Biochemist: How does a binder grip a mostly helical surface where leucines and a tyrosine lie among charged side chains? Our target is a DUF6974 domain-containing protein from an Alphaproteobacteria bacterium.

Target: MAKLSSYTIVDFPTKAQLNLFLKYVEQRNNDKLVIQEMKDAGLLKRIVSQIWNATNAYRIGITYGYKNEQSFIKFQTILKEFMDKPETKELLAGAKISSSRGVVLFENNFFNLLS

Starting minibinder: SLEKLKKEAKKEYKKIQKKYNKAADKILASNLSKSEKKEKGAEAKAKFDKNAKKLAKKMRKKAAKILGPGSAFMKATKSYKGGLLYLLALMDAQ

Predicted structure:
């Protein structure tokens, strides 16, 4: 069970910039070395979503679940390295980013969703 | 033609990605320590980034011959934007 969570919203100035960022994060998601580094830091959950009910907005939501506080701190290093890349800075130019952090009170996993 | 250039760009990108993925598989399957895997991973990523930059430069030069130096594409790609993924996305939009 994750002990900490964070919720990140990214608002892009244009649809084209959103679509470009989606391609970039998809390729990052397919990078086995990056995924292993996230696992090694103690990241338990990562959900990247395009927000579908935000009228006239080009928005991504990212949910993270962390094993504990140490895992959160380790993952912030990974995130900082990604955010500091020149390519990432260009992809996020003019975008508005907000983050909320929480202590997990309850987590339910409904395993009967399997076939 | 521009469609031929798009096809070439996608094909070359796929080769670069495949090479990186093979290196990643080899690193993860190895008996190296976590620290050594991180170092080897950084080397593989640097090689991917170098090849991606070369490809982006080559494709932009070829696109300039097709679209002209004053085109919207050339203006959008002038200011050190996005790297290879940005260039590929703009080519698809043409």
């Amino acid at each position: 069970m994750a002990k900490l969570s964070s919720y990140t919203i990214v608002d892009f100035p244009t649809k084209a910039q959103l679509n470009l960022f989606l391609k970039y994060v998809e390729q990052r998601n397919n990078d086995k070395l990056v995924i292993q580094e996230m696992k090694d830091a103690g990241l338990l959950k990562r959900i990247v979503s395009q927000i579908w009910n935000a009228t006239n907005a080009y928005r991504i939501g990212i949910t993270y679940g962390y094993k504990n506080e140490q895992s959160f701190i380790k993952f912030q290093t990974i995130l900082k390295e990604f955010m500091d890349k020149p390519e990432t800075k260009e992809l996020l130019a003019g975008a508005k980013i907000s983050s909320s952090r929480g202590v997990v009170l309850f987590e339910n996993n409904f395993f009967n969703l399997l076939s | 033609s521009l469609e031929k250039l798009k096809k070439e760009a996608k094909k070359e990108y796929k080769k670069i990605q495949k090479k990186y993925n093979k290196a990643a598989d080899k690193i993860l399957a190895s008996n190296l320590s976590k620290s050594e895997k991180k170092e080897k991973g950084a080397e593989a990523k640097a090689k991917f980034d170098k090849n991606a930059k070369k490809l982006a430069k080559k494709m932009r030069k070829k696109a300039a011959k097709i679209l002209g130096p004053g085109s919207a594409f050339m203006k959008a790609t002038k200011s050190y934007k996005g790297g290879l993924l940005y260039l590929l996305a703009l080519m698809d939009a043409q």

Structural biologist: It has to cover the greasy groups while accommodating the charges. Initially, binder A24, I27 and L28 meet target L33, and binder L85 lies against target Y24. Every structure and verdict here comes from computation, with no assay behind it.

Biochemist: Is binding likely to be reinforced by K to G at position 81?

Structural biologist: Yes, likely reinforced. This loop residue keeps its backbone hydrogen bond to target E90, while binder Y80 gains one to E90 and packs against target L20 and E90. Glycine's flexibility may let the loop settle closer. This becomes the parent.

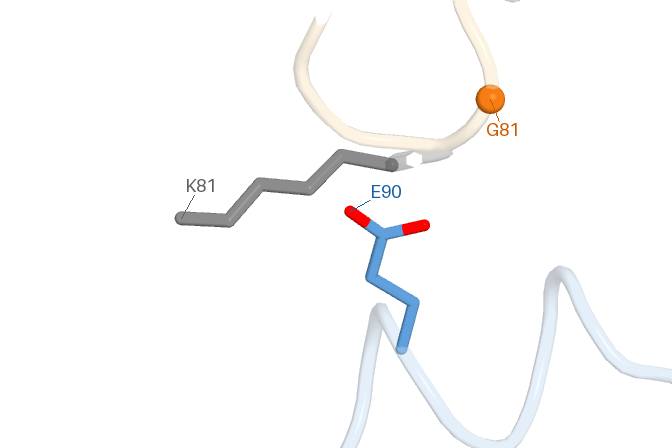
K to G at position 81 beside target E90, with the old side chain gray, the new orange and target residues blue. These views use one predicted model apiece and draw its polar contacts as dashes; the text goes by what most predictions agree on, which may be fewer bonds.

Biochemist: How would you categorise K to S at position 34?

Structural biologist: Affinity-neutral, by prediction. Lysine in helix 2 rests against target D40, whereas serine makes no lasting contact, and binder G81 loses its bond to target E90. Neither seems essential here. The parent stays.

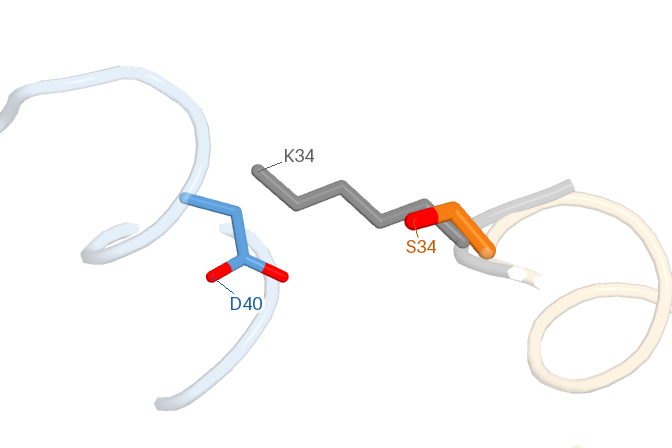
K to S at position 34, with target D40.

Biochemist: If we make Y to P at position 80, do we lose affinity?

Structural biologist: Yes, predicted affinity falls. Tyrosine packs against target L20, E90 and L91 and bonds to E90 through its backbone. Proline only grazes E90, and its missing amide hydrogen and rigid ring may suit this loop position poorly.

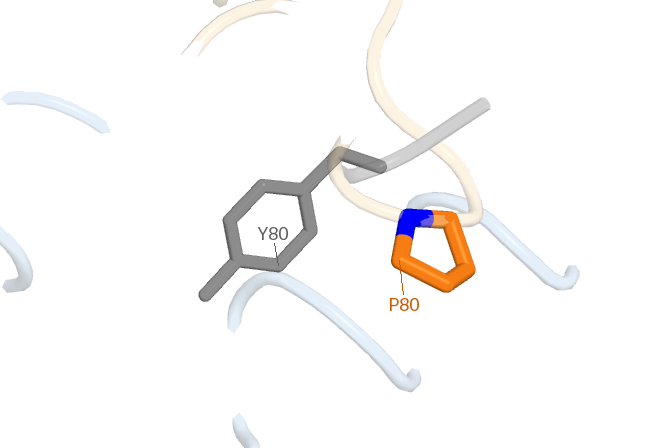
Y to P at position 80, with the old binder overlaid on the new pose.

Biochemist: Is S to P at position 79, with Y to K at position 80, an improvement or a regression?

Structural biologist: A predicted improvement, and our new parent. Position 79 still just brushes target E90; K80 keeps the backbone bond but loses tyrosine's packing. Binder L84 now meets target Y24, L85 reaches target E87, and K45 pairs with target D31. Binder Y13 and L85 release target Q27, and Y86 leaves target L20. Helix 4 seems to reseat, though neither substitution can be credited alone.

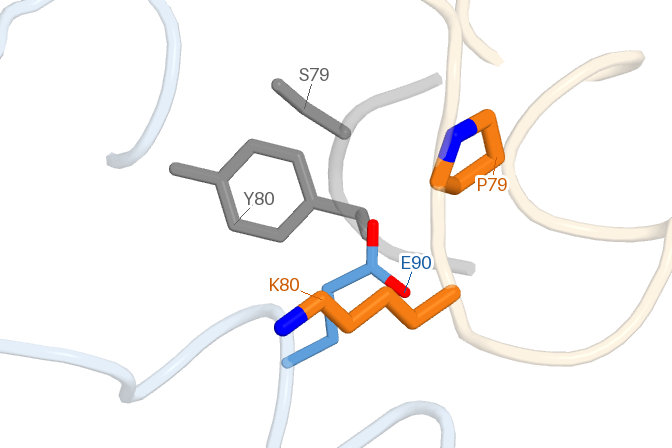
S to P at position 79 and Y to K at position 80 near target E90, with the old binder overlaid on the new pose.

Biochemist: Is it true that A to P at position 89 leaves binding unaffected?

Structural biologist: No, modelled binding drops. Proline packs against target L20, which alanine hardly reaches. Binder L88 also gains L20, and Y13 regains target Q27. But proline interrupts helical hydrogen bonding, so strain in helix 4 may outweigh those additions.

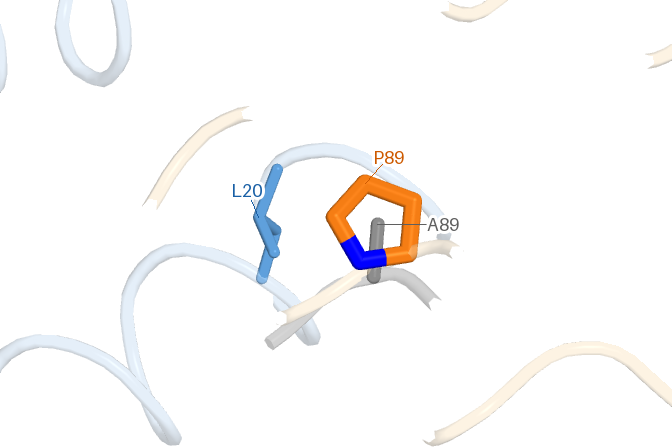
A to P at position 89, with target L20.

Biochemist: Would L to Y at position 85 reinforce the interaction?

Structural biologist: No, it is likely undermined. Leucine nestles among target Y24, E87, E90 and L91; tyrosine keeps only E90 and L91. Although binder L84 picks up E87, K38 loses its salt bridges to target E37 and E81. The ring is probably too bulky.

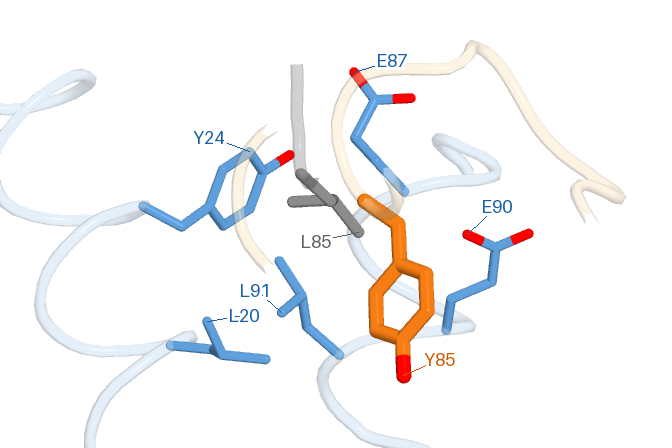
L to Y at position 85 among target L20, Y24, E87, E90 and L91.

Biochemist: Where would you class A to S at position 89?

Structural biologist: Strongly affinity-reducing in the prediction. Serine touches target K23 and binder Y86 returns to target L20, but the L84 contact with target Y24, the L85 contact with target E87 and the K45 bridge to target D31 disappear. Serine, like proline, favors helices less than alanine, which may explain both results.

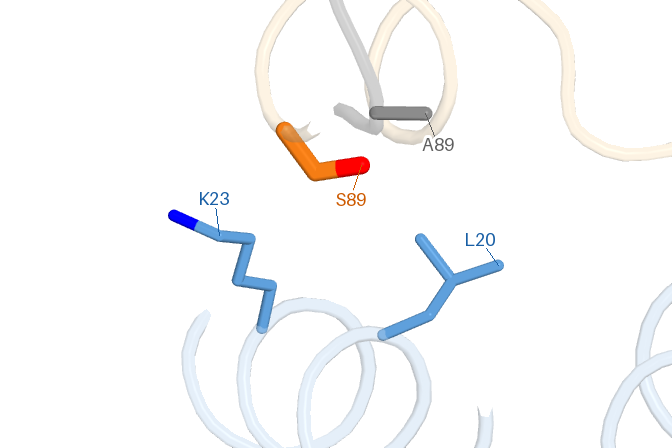
A to S at position 89, with target L20 and K23.

Biochemist: Does Y to R at position 13 cost affinity?

Structural biologist: Yes, computed affinity falls. Either side chain in helix 1 only skims target Q27, while binder Q17 and L84 gain contact with Q27. The contacts do not explain the decline.

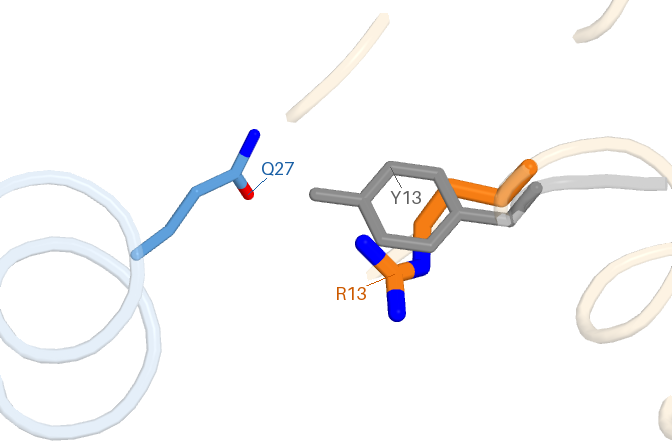
Y to R at position 13, with target Q27.

Biochemist: Does K to Y at position 34 improve on the parent or regress?

Structural biologist: Neither; it is predicted to perform on par. Lysine's contact with target D40 gives way to glancing contacts with target E37 and D40. As with serine, the charge seems dispensable, and we keep the parent.

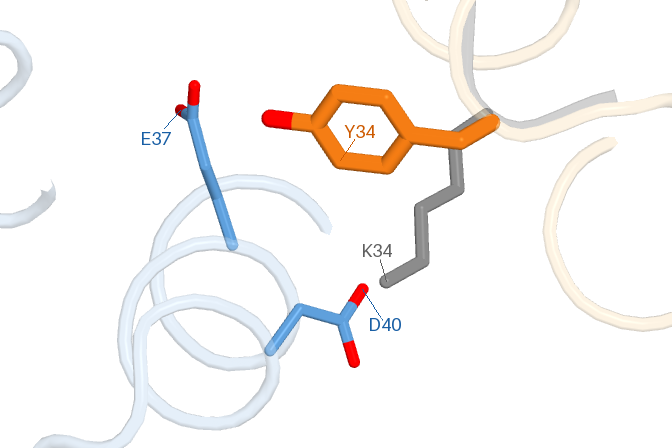
K to Y at position 34, with target E37 and D40.

Biochemist: Would K to I at position 80 leave binding unchanged?

Structural biologist: No, predicted binding rises, making this candidate the parent. Isoleucine only lightly touches target L20 and E90, giving up lysine's backbone bond to E90, and binder K45 loses target D31. A branched hydrophobic side chain might shape the loop favorably, but the contacts alone don't account for the gain.

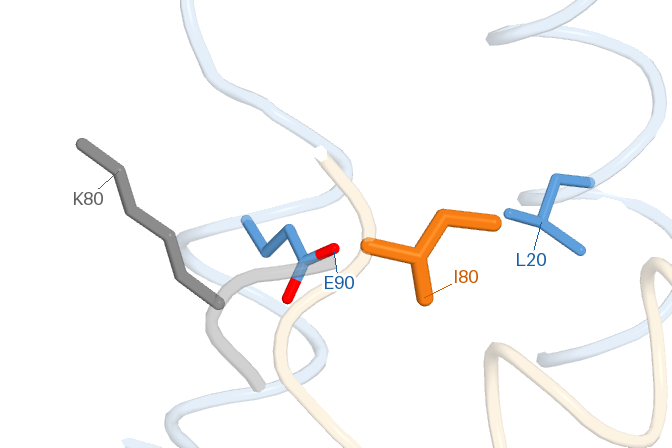
K to I at position 80 near target L20 and E90, with the old binder overlaid on the new pose.

Biochemist: Is M to I at position 91 likely to strengthen the interaction?

Structural biologist: No, likely weakened. Neither residue holds a contact with the target, so the cause is unclear. Isoleucine's branching near the backbone may disturb helix 4.

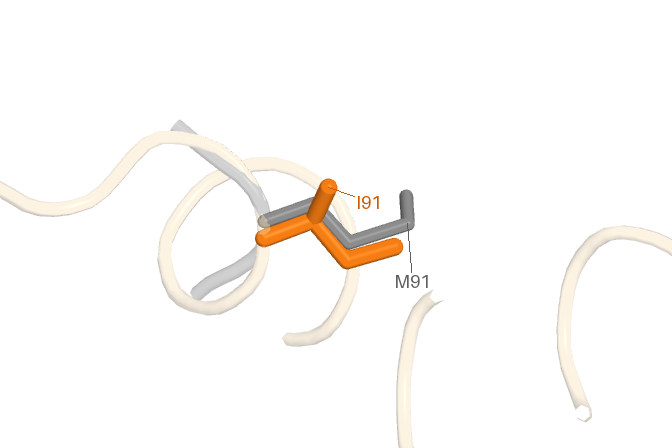
M to I at position 91 of the binder.

Biochemist: How do you categorise K to Y at position 78 together with I to K at position 80?

Structural biologist: Affinity-reducing, as modelled. Y78, in helix 3, packs against target L20 and E90 where lysine had no steady partner, and K80 grazes target P86 and E90. Other contacts form at target L20 and Q27, but binder D92 loses its salt bridge to target K23, which may contribute.

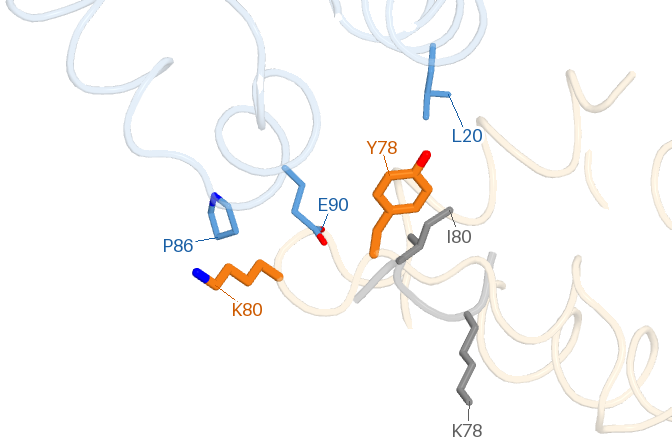
K to Y at position 78 and I to K at position 80 near target L20, P86 and E90, with the old binder overlaid on the new pose.

Biochemist: With K to Y at position 78 alone, do we lose affinity?

Structural biologist: Yes, predicted affinity falls sharply. This time tyrosine finds no lasting target contact. Binder Y13 and Y86 regain target Q27 and L20, but L84 leaves target Y24, and L85 leaves target E87 and E90. Both Y78 candidates may be displacing helix 4.

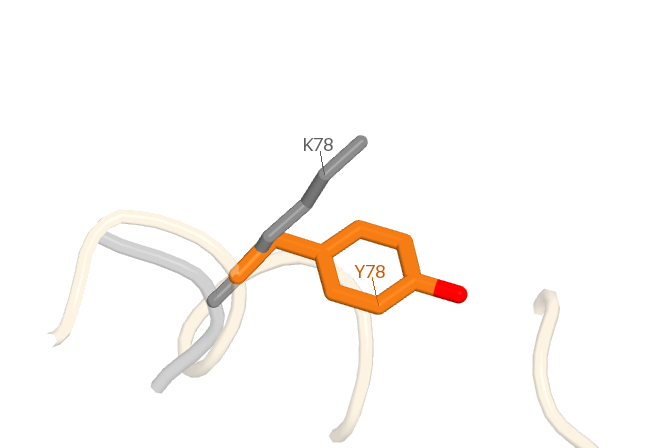
K to Y at position 78 of the binder.

Biochemist: Is L to N at position 85 a step forward or back?

Structural biologist: Neither; the prediction is level, so leucine stays. Asparagine loses target Y24 but still packs against target E87 and L91, and hydrogen bonds to E90 and the backbone of E87. Being close to leucine in size, it apparently compensates with polar contacts.

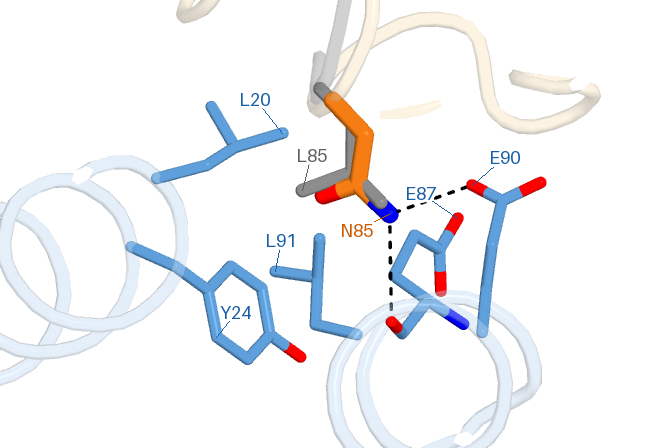
L to N at position 85 among target L20, Y24, E87, E90 and L91.

Biochemist: Is binding indifferent to A to V at position 52?

Structural biologist: No, it is expected to drop. Neither residue in helix 2 engages the target, so contacts offer no explanation. Valine might crowd the binder's own fold.

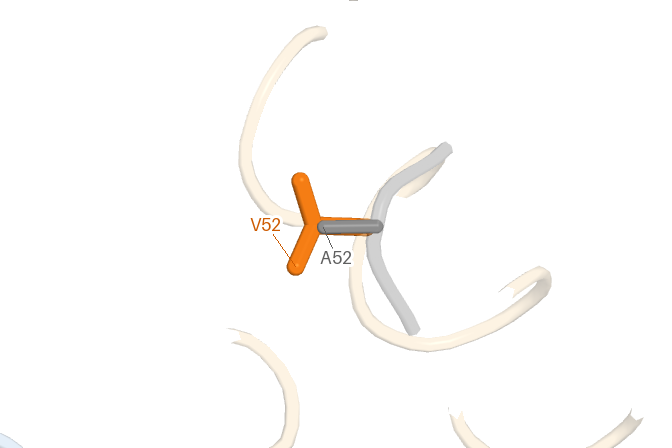
A to V at position 52 of the binder.

Biochemist: Is the interaction reinforced by Q to R at position 17 with D to E at position 92?

Structural biologist: No, likely undermined. R17 hydrogen bonds to target Q27, which glutamine scarcely touches, and binder Y13 and L88 also engage Q27. E92 keeps aspartate's packing and salt bridge with target K23. The contacts reveal no cause, and the two substitutions cannot be separated.

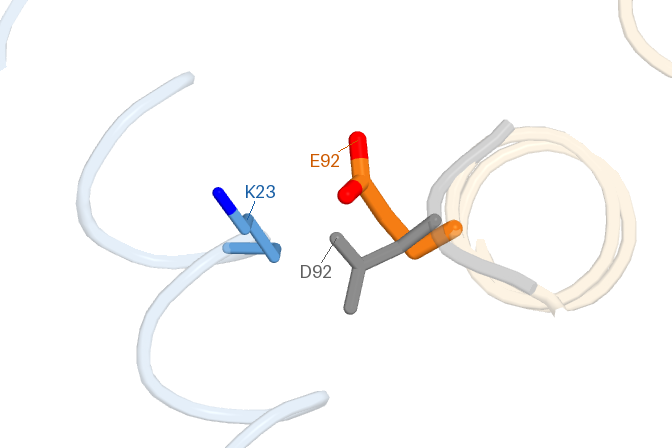
D to E at position 92, with target K23.

Biochemist: Which design comes out best?

Structural biologist: The one carrying P79, I80 and G81. It is predicted to bind far better than the start, with a confidently modelled interface.

Final design: SLEKLKKEAKKEYKKIQKKYNKAADKILASNLSKSEKKEKGAEAKAKFDKNAKKLAKKMRKKAAKILGPGSAFMKATKPIGGGLLYLLALMDAQ

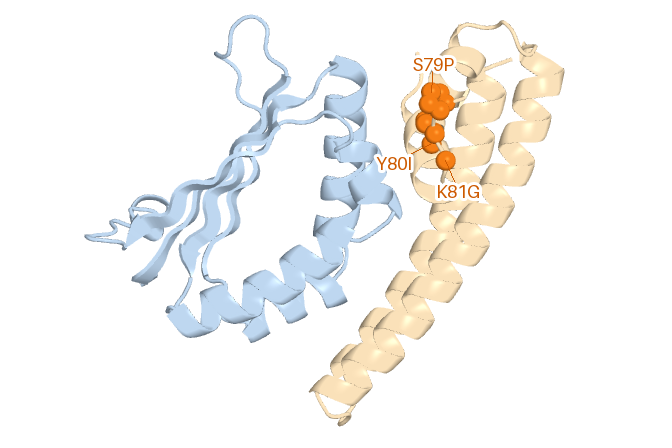
The whole final complex, target pale blue and binder pale orange, with side chains that differ from the start as orange spheres.

Biochemist: So what does this target want?

Structural biologist: The predictions favor two hydrophobic patches with polar support. From helix 1, binder A24, I27 and L28 cover target L33. From helix 4, L84, L85 and L88 gather around target Y24. Position 85 suits a medium-sized side chain, leucine or asparagine. Around these, binder Y20 hydrogen bonds to target D31, acidic D25 and D92 pair with target K32 and K23, and basic K38 pairs with target E37 and E81. The loop does best with P79, I80 and G81, whose backbone bonds to target E90, while position 34 is tolerant.

They disfavor tyrosine at binder positions 78 and 85, proline at 80, proline or serine at 89, arginine at 13, and branched replacements at 52 and 91. Extra contacts with target Q27 repeatedly accompany weaker predicted binding, so keeping helix 4 seated against target Y24 and E87 appears more valuable than adding contacts.